# Replacements in a nanobody against the exodeoxyribonuclease 7 small subunit

The target was the exodeoxyribonuclease 7 small subunit from Planctomycetota.

Target sequence: MAKTSIEKTSDKVGDASSAGPAISNLGYEDAMKQLESIVDQLESGAISLEESLKAFERGRALSNHCRGILDNATKRIQTLTADALSKQEPE

Starting nanobody, numbered sequentially along the chain: QVQLVESGGGLVQAGGSLRLSCAASGNIYVINTMGWYRQTPGSQRELVATIKLLPFGNAGNTNYVDSVKGRFTISGDNAKNTVYLQMSSLKPEDTAVYYCNLVQYYRRRGSADEYWGQGTQVTVSS

Here is the predicted structure of the unmutated complex.
Amino acid sequence: MAKTSIEKTSDKVGDASSAGPAISNLGYEDAMKQLESIVDQLESGAISLEESLKAFERGRALSNHCRGILDNATKRIQTLTADALSKQEPE
Amino acid sequence: QVQLVESGGGLVQAGGSLRLSCAASGNIYVINTMGWYRQTPGSQRELVATIKLLPFGNAGNTNYVDSVKGRFTISGDNAKNTVYLQMSSLKPEDTAVYYCNLVQYYRRRGSADEYWGQGTQVTVSS
């Protein structure tokens, strides 16, 4: 089982995330662990409507954060590839 | 990462009461179990009480070792990320170092992370 607590892999991609909520400091694995725990609690059925809405809101924020991490990684790869290819046609 | 800080220990006469606190900081927005263990010199650490904490709401299952049932009460305050052990009708046999414990369970991954405090001394004199 992975029980490493190394979490400083997140998110120093731009200055917009530094103004956001504490979720912006989570790495991908920790964000996914929290999301899975939220889903487990929602599935339990022992949660009030107000608490369910709060849980859903945090789950959406975590999901968006995870997606942002993956999208950023993809864009870095695409930028490096595109930059290398664009140098083939100087004018 | 999670850090646990205990407080509230001390010296008390038999029959008295103490309230221990354990404040958790860090990433605690997962389903977890917090609890108290105690240890005397030359013995293994013994479970005293546990409480299950959920990311939303305060409902949780409690569990106690038989020797403290009816005398000790565990409770949690999610707003402060803090768990309490109210100890009443204390006996000299309750003298020990009390440790806070937190286990974060990742049910869908079949794994867990475990954290311990540094301990607080409880001494019950006759």

All structures were computed, so every binding effect is a prediction and not a measurement.

## Design 1: Ile28Arg and Asn58Lys

With Ile28Arg in CDR1 and Asn58Lys in CDR2, predicted affinity declined from that of the starting design. Neither original residue had steady contact with the target. The variant could not be placed reliably, so contacts did not explain the decline, and both replacements were dropped.

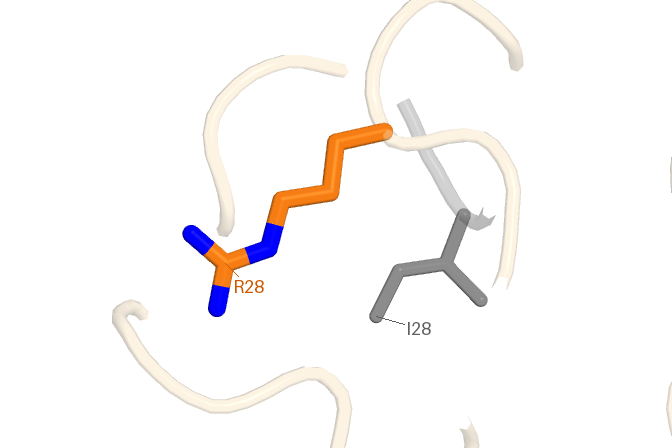
Ile28Arg overlaid on the earlier pose, with the old side chain gray, the new one orange and no target residue (blue in the close-ups) near enough to draw. In every panel, a dashed line is a polar contact in that particular model; only those that persist from model to model count as bonds in the text.

## Design 2: Leu54Asn and Asn58Lys

Grafting Leu54Asn and Asn58Lys onto the starting CDR2 loosened its predicted grip. Leu54 had rested against target Gln41, whereas the variant had no dependable pose. Losing that nonpolar contact may have mattered, but the two effects could not be separated.

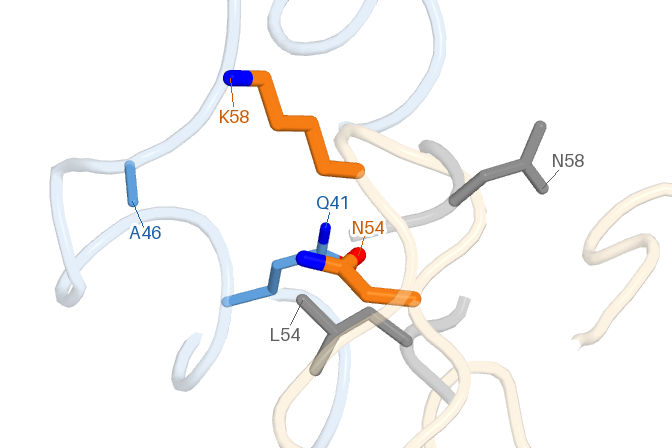
Leu54Asn and Asn58Lys overlaid on the earlier pose, with target Gln41 and Ala46.

## Design 3: Ile28Arg

Introducing Ile28Arg alone increased predicted affinity. The longer arginine reached target Ala19, which isoleucine had not, suggesting a benefit from reach. Binder Pro55 also gained contact with target Ser37, while binder Val30 lost it. This became the best design so far, and implicated Lys58 in the decline of design 1.

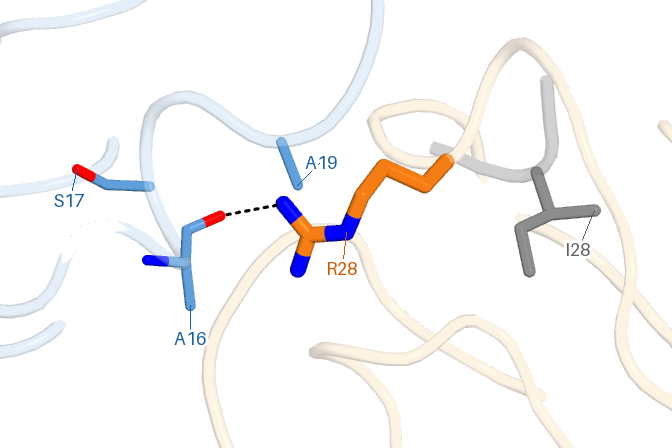
Ile28Arg with target Ala16, Ser17 and Ala19.

## Design 4: Tyr29Leu and Phe56Gly

Tyr29Leu in CDR1 with Phe56Gly in CDR2 gave a large predicted decline from the best design so far. Tyr29 had lain against target Gln34 and Arg58. Phe56 had covered target Ile38, Lys54, Ala55 and Arg58, with its backbone hydrogen-bonded to Gln41. Removing both rings probably stripped away much buried surface, and no reliable pose remained.

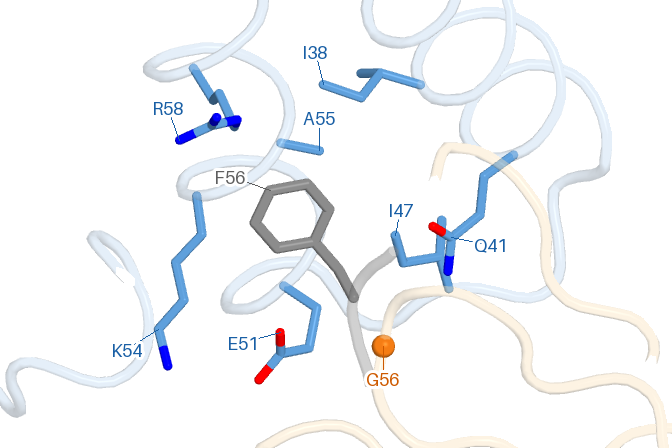
Phe56Gly overlaid on the earlier pose, with target residues including Ile38, Lys54, Ala55 and Arg58.

## Design 5: Arg28Ile and Leu54Asn

Applying Arg28Ile and Leu54Asn to the best design so far greatly loosened its modelled grip. The pair removed the side chains that had met target Ala19 and Gln41, respectively, and left the pose uncertain. The direction agreed with the earlier preference for arginine at binder position 28.

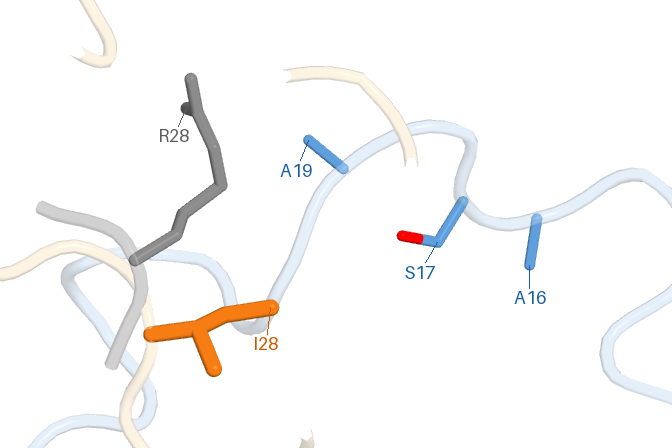
Arg28Ile with target Ala16, Ser17 and Ala19.

## Design 6: Tyr29Met and Tyr106Asp

Introducing Tyr29Met and, in CDR3, Tyr106Asp sharply decreased predicted affinity. The tyrosines had contacted target Gln34 and Arg58, and target Lys33, respectively. Aspartate could in principle pair with lysine, but lacks a ring to lie along its aliphatic stem. The variant had no trustworthy pose in which to check this.

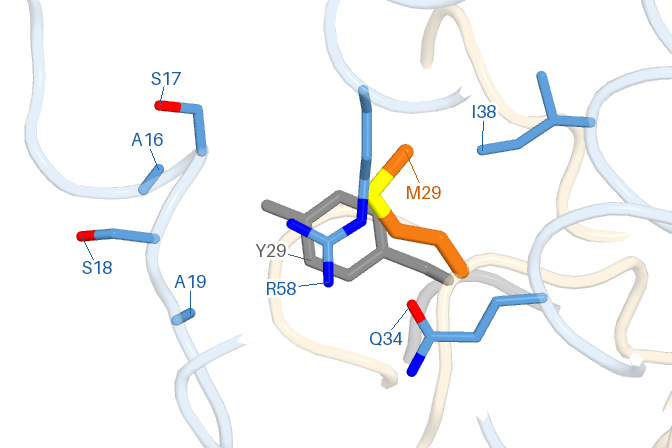
Tyr29Met overlaid on the earlier pose, with target residues including Gln34, Ile38 and Arg58.

## Design 7: Phe56Tyr and Arg109Asn

For Phe56Tyr with Arg109Asn in CDR3, the prediction was a decline from the best design so far. Tyr56 kept most of the phenylalanine's contacts but exchanged target Arg58 for Glu51. The shorter, neutral Asn109 lost the salt bridge to target Glu36 and found no steady partner. That loss was a plausible cause, although the added hydroxyl could also have contributed.

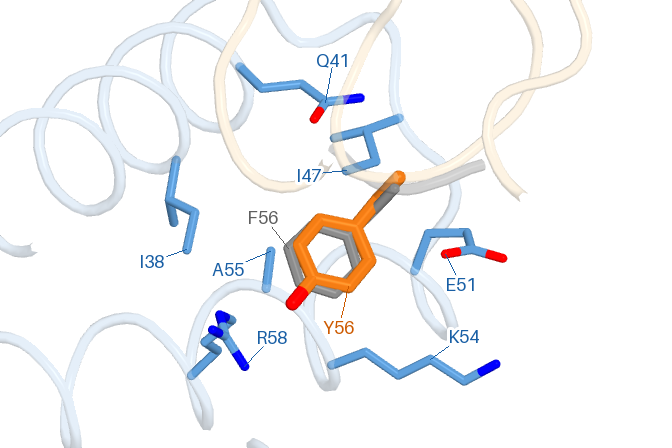
Phe56Tyr with target residues including Ile38, Glu51, Lys54, Ala55 and Arg58.

## Design 8: Leu54Asn

Grafting Leu54Asn alone onto the best design so far loosened its predicted grip. Leucine had leaned on target Gln41, while the asparagine variant could not be positioned with confidence. With binder Pro55 next door, the loop apparently benefited from a nonpolar side chain here.

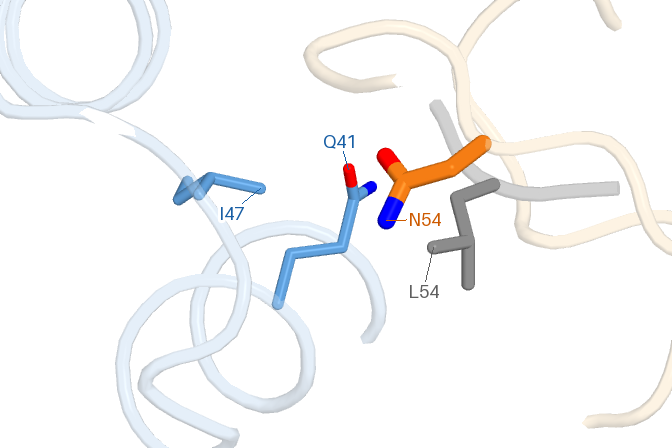
Leu54Asn with target Gln41 and Ile47.

## Design 9: Leu54Trp and Tyr106Phe

Introducing Leu54Trp and Tyr106Phe increased predicted affinity. Trp54 kept the contact with target Gln41 and extended to Ser44 and Ala46. Phe106 still lay against target Lys33, so that contact did not need the hydroxyl. Binder Pro55 also reached target Gln41, although binder Arg109 came near the like-charged target Lys33. The broad indole may have buried more surface, but neither replacement was isolated. Both were carried forward.

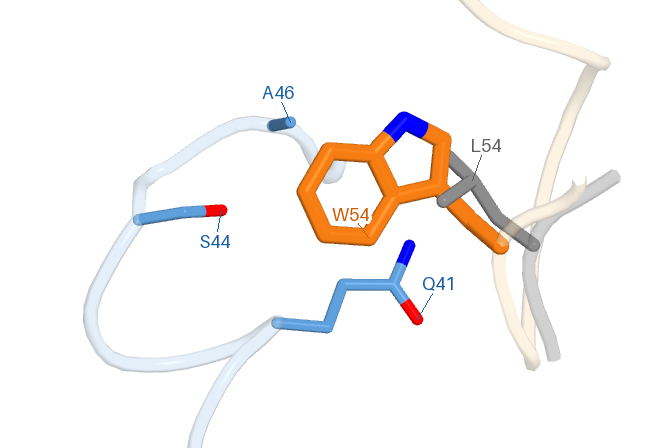
Leu54Trp with target Gln41, Ser44 and Ala46.

## Design 10: Trp54Asn and Asn58Lys

Trp54Asn with Asn58Lys produced a steep predicted decline from the best design so far. Asn54 retained target Gln41 but gave up Ser44 and Ala46, and Lys58 only grazed target Glu51. Binder Pro55 left target Ser37, and binder Arg109 lost a salt bridge to target Glu29. New contacts, including a hydrogen bond from the binder Arg107 backbone to target Asp40, apparently did not compensate.

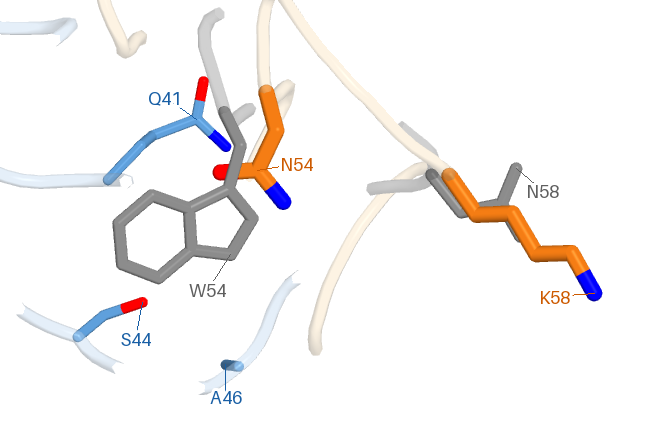
Trp54Asn and Asn58Lys with target Gln41, Ser44 and Ala46.

## Design 11: Tyr29Met and Phe56Val

Grafting Tyr29Met and Phe56Val onto the best design so far weakened its modelled hold. Met29 preserved the contacts with target Gln34 and Arg58. Val56 kept the backbone hydrogen bond to target Gln41 and met Glu51, Lys54 and Ala55, but no longer reached Ile38 or Arg58. Binder Trp54 also lost target Ala46. The smaller side chains probably filled the site less completely than the rings had.

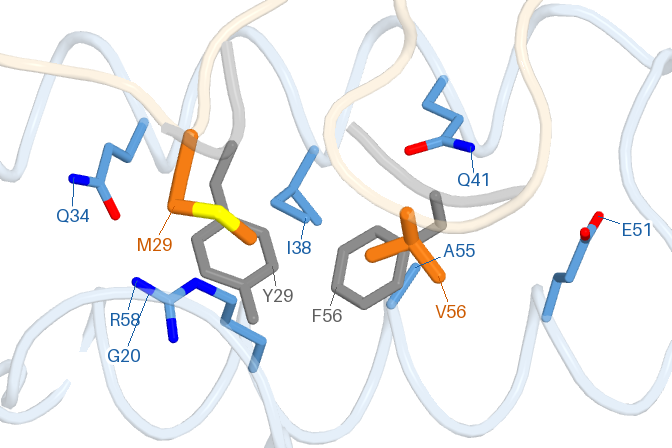
Phe56Val and Tyr29Met with target residues including Gln34, Ile38, Ala55 and Arg58.

## Design 12: Trp54Asn and Pro55Ile

Introducing Trp54Asn and Pro55Ile into CDR2 increased predicted affinity, and both were carried forward. The pose shifted, leaving Asn54 only brushing target Gln41, Ile47 and Glu51. Proline had touched target Ser37 and Gln41. Ile55 added Ile38 and Ala55 and formed a backbone hydrogen bond to Gln41, taking over that bond and the Ile38 contact from binder Phe56. In CDR1, Val30 regained target Ser37, and Ile31 settled against target Asp40 and Gln41.

Unlike proline, isoleucine has a backbone NH, and its branched side chain suits a nonpolar patch. The loop's anchor seemed to have moved to position 55, which could explain why Asn54 was now tolerated, although Pro55Ile was never tried alone.

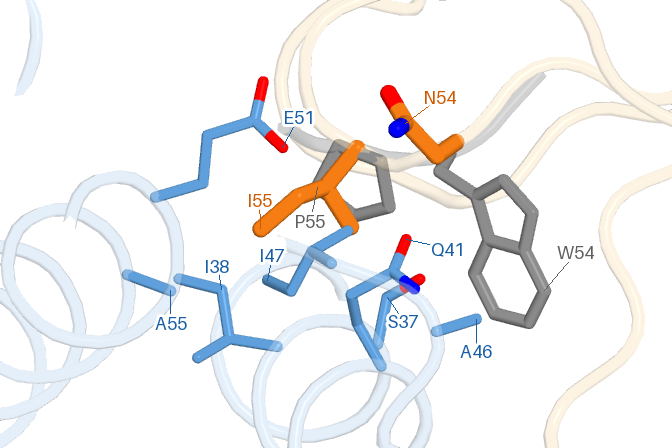
Pro55Ile and Trp54Asn with target residues including Ser37, Ile38, Gln41 and Ala55.

## Design 13: Arg108Lys and Arg109Asn

Arg108Lys and Arg109Asn in CDR3 led to a large predicted decline from the best design so far. Arg108 had only skimmed target Asp40, whereas Arg109 had formed a salt bridge with target Glu36. The variant's placement was unresolved. As in design 7, removing the charge at position 109 was a likely contributor, though not an isolated one.

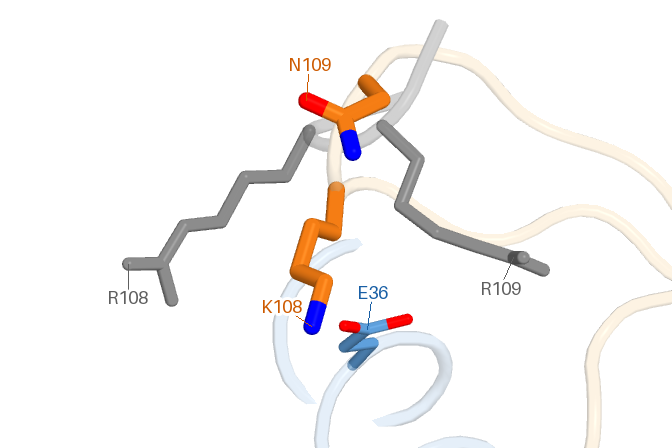
Arg108Lys and Arg109Asn overlaid on the earlier pose, with target Glu36.

## Design 14: Tyr29Val and Asn58Lys

Adding Tyr29Val and Asn58Lys to the best design so far greatly loosened its predicted grip. Tyr29 had still spanned target Gln34 and Arg58, and binder Asn58 had by now acquired a hydrogen bond to target Glu51. Although lysine complemented that glutamate in charge, no credible pose emerged.

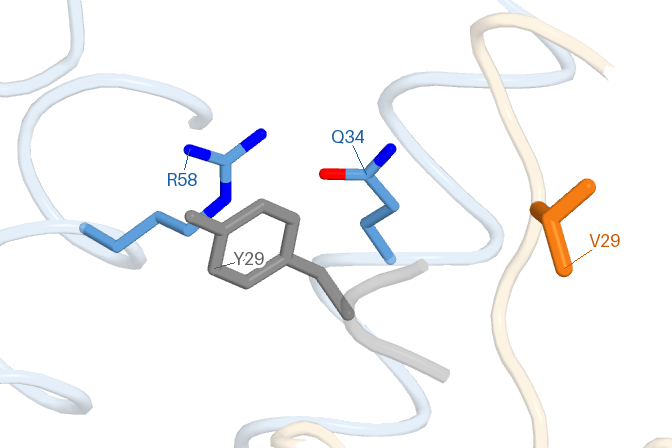
Tyr29Val overlaid on the earlier pose, with target Gln34 and Arg58.

## Design 15: Phe56Val and Tyr105Asn

Introducing Phe56Val and, in CDR3, Tyr105Asn markedly decreased predicted affinity. Phe56 had covered target Glu51, Lys54 and Ala55, while Tyr105 had made only glancing contact with target Asp40. The variant lacked a dependable pose. Losing the Phe56 ring was the more obvious cost, but Tyr105 may also have supported its own loop.

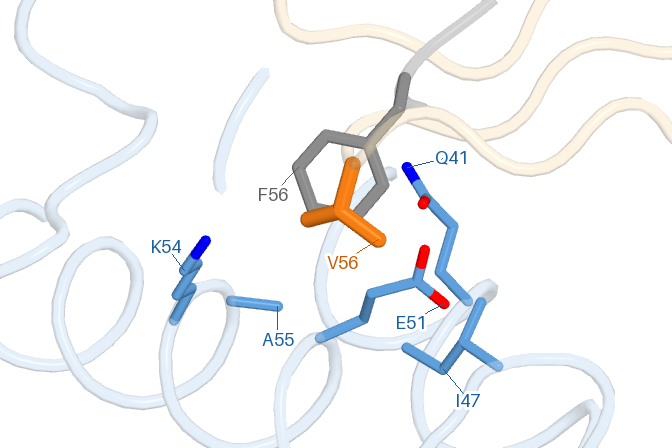
Phe56Val with target residues including Glu51, Lys54 and Ala55.

## Design 16: Arg28Ser and Asn54Ser

Arg28Ser with Asn54Ser brought a large predicted decline from the best design so far, and the pose became uncertain. Arg28 had only lightly touched target Gln34, and Asn54 had done likewise with target Gln41, Ile47 and Glu51. Such faint contacts did not explain so large an effect.

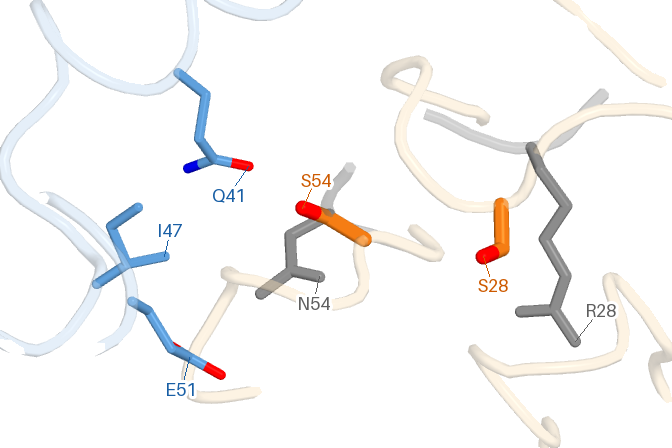
Asn54Ser and Arg28Ser overlaid on the earlier pose, with target Gln41, Ile47 and Glu51.

## Design 17: Tyr29Val

Grafting Tyr29Val alone onto the best design so far sharply weakened its predicted hold and left no reliable pose. Short, branched valine probably could not span target Gln34 and Arg58 as tyrosine had, and as the longer methionine had in design 11. This replacement could by itself account for the large decline in design 14.

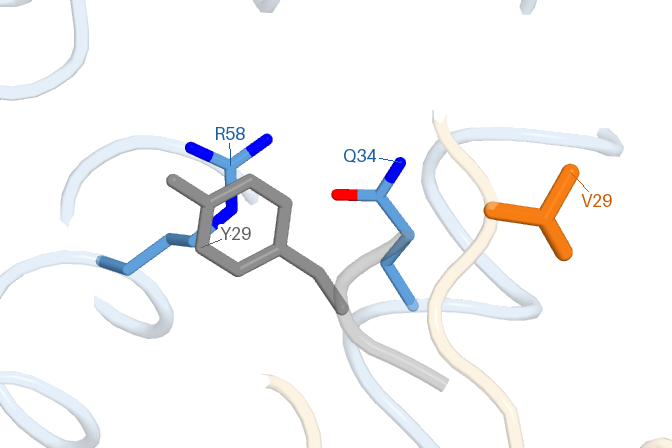
Tyr29Val overlaid on the earlier pose, with target Gln34 and Arg58.

## Design 18: Ile55Phe and Phe56Leu

Introducing Ile55Phe and Phe56Leu greatly decreased predicted affinity. Phe55 kept target Ile38, Ala55 and Gln41, including the backbone hydrogen bond, but lost Ser37. Leu56 merely grazed target Ala19, Glu51 and Lys54. The pose shifted, and binder Tyr29 came away from target Gln34 and Arg58, while binder Asn27 gained hydrogen bonds to target Asp30 and Gln34. Moving the ring one position earlier seemed to disturb the fit of both loops.

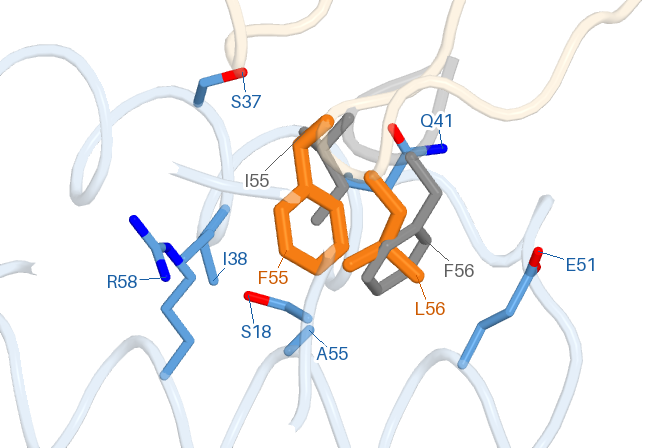
Ile55Phe and Phe56Leu with target residues including Ser37, Ile38, Gln41, Glu51 and Ala55.

## Design 19: Ile55Leu and Arg107His

Ile55Leu with Arg107His in CDR3 gave a large predicted decline from the best design so far. Ile55 had fitted among target Ser37, Ile38, Gln41 and Ala55. Arg107 had formed a salt bridge with target Glu43 and a backbone hydrogen bond to Asp40. Leucine branches differently, and histidine is shorter and mostly neutral, so either could have cost the variant its well-defined pose.

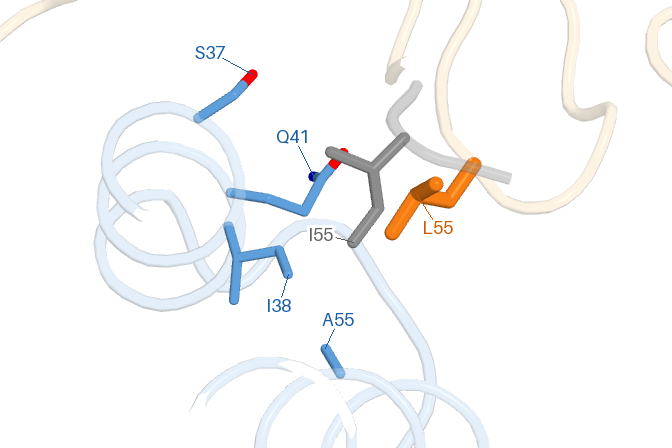
Ile55Leu overlaid on the earlier pose, with target Ser37, Ile38, Gln41 and Ala55.

## The resulting nanobody and the target's preferences

Design 12 was the best overall, with a confidently modelled interface and far better predicted binding than the start. It carried Ile28Arg, Leu54Asn, Pro55Ile and Tyr106Phe.

Final sequence: QVQLVESGGGLVQAGGSLRLSCAASGNRYVINTMGWYRQTPGSQRELVATIKLNIFGNAGNTNYVDSVKGRFTISGDNAKNTVYLQMSSLKPEDTAVYYCNLVQYFRRRGSADEYWGQGTQVTVSS

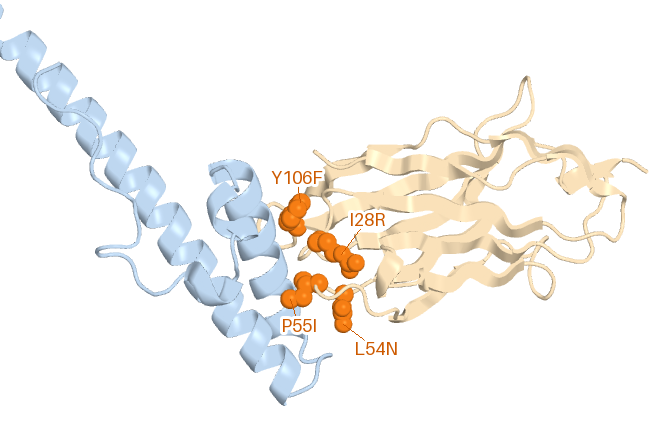
The whole final complex, with the target pale blue, the binder pale orange and side chains that differ from the start as orange spheres.

The predictions favored nonpolar and aromatic side chains against the target's helices. Binder Ile55 fitted against target Ser37, Ile38, Gln41 and Ala55, with a backbone hydrogen bond to Gln41. It was flanked by Phe56 over target Glu51, Lys54 and Ala55, and by Tyr29 across target Gln34 and Arg58, with binder Val30 and Ile31 extending the contact. The preference at binder position 54 depended on context: nonpolar residues fared better beside Pro55, whereas asparagine was tolerated beside Ile55.

The favored CDR3 matched the target's charges. Binder Arg107 and Arg109 paired with target Glu43 and Glu36. Target Lys33 met an aromatic ring at binder position 106, a salt bridge from Asp113 and hydrogen bonds from Gln104 and Tyr115. Outside CDR3, the predictions favored binder Arg28, despite its light final contact, and Asn58, hydrogen-bonded to target Glu51.

The predictions disfavored valine at binder position 29 most directly. They also argued against lysine at 58, smaller side chains at 56, other residues in place of Ile55 and loss of the charge at 107 or 109, although these were tried only in pairs.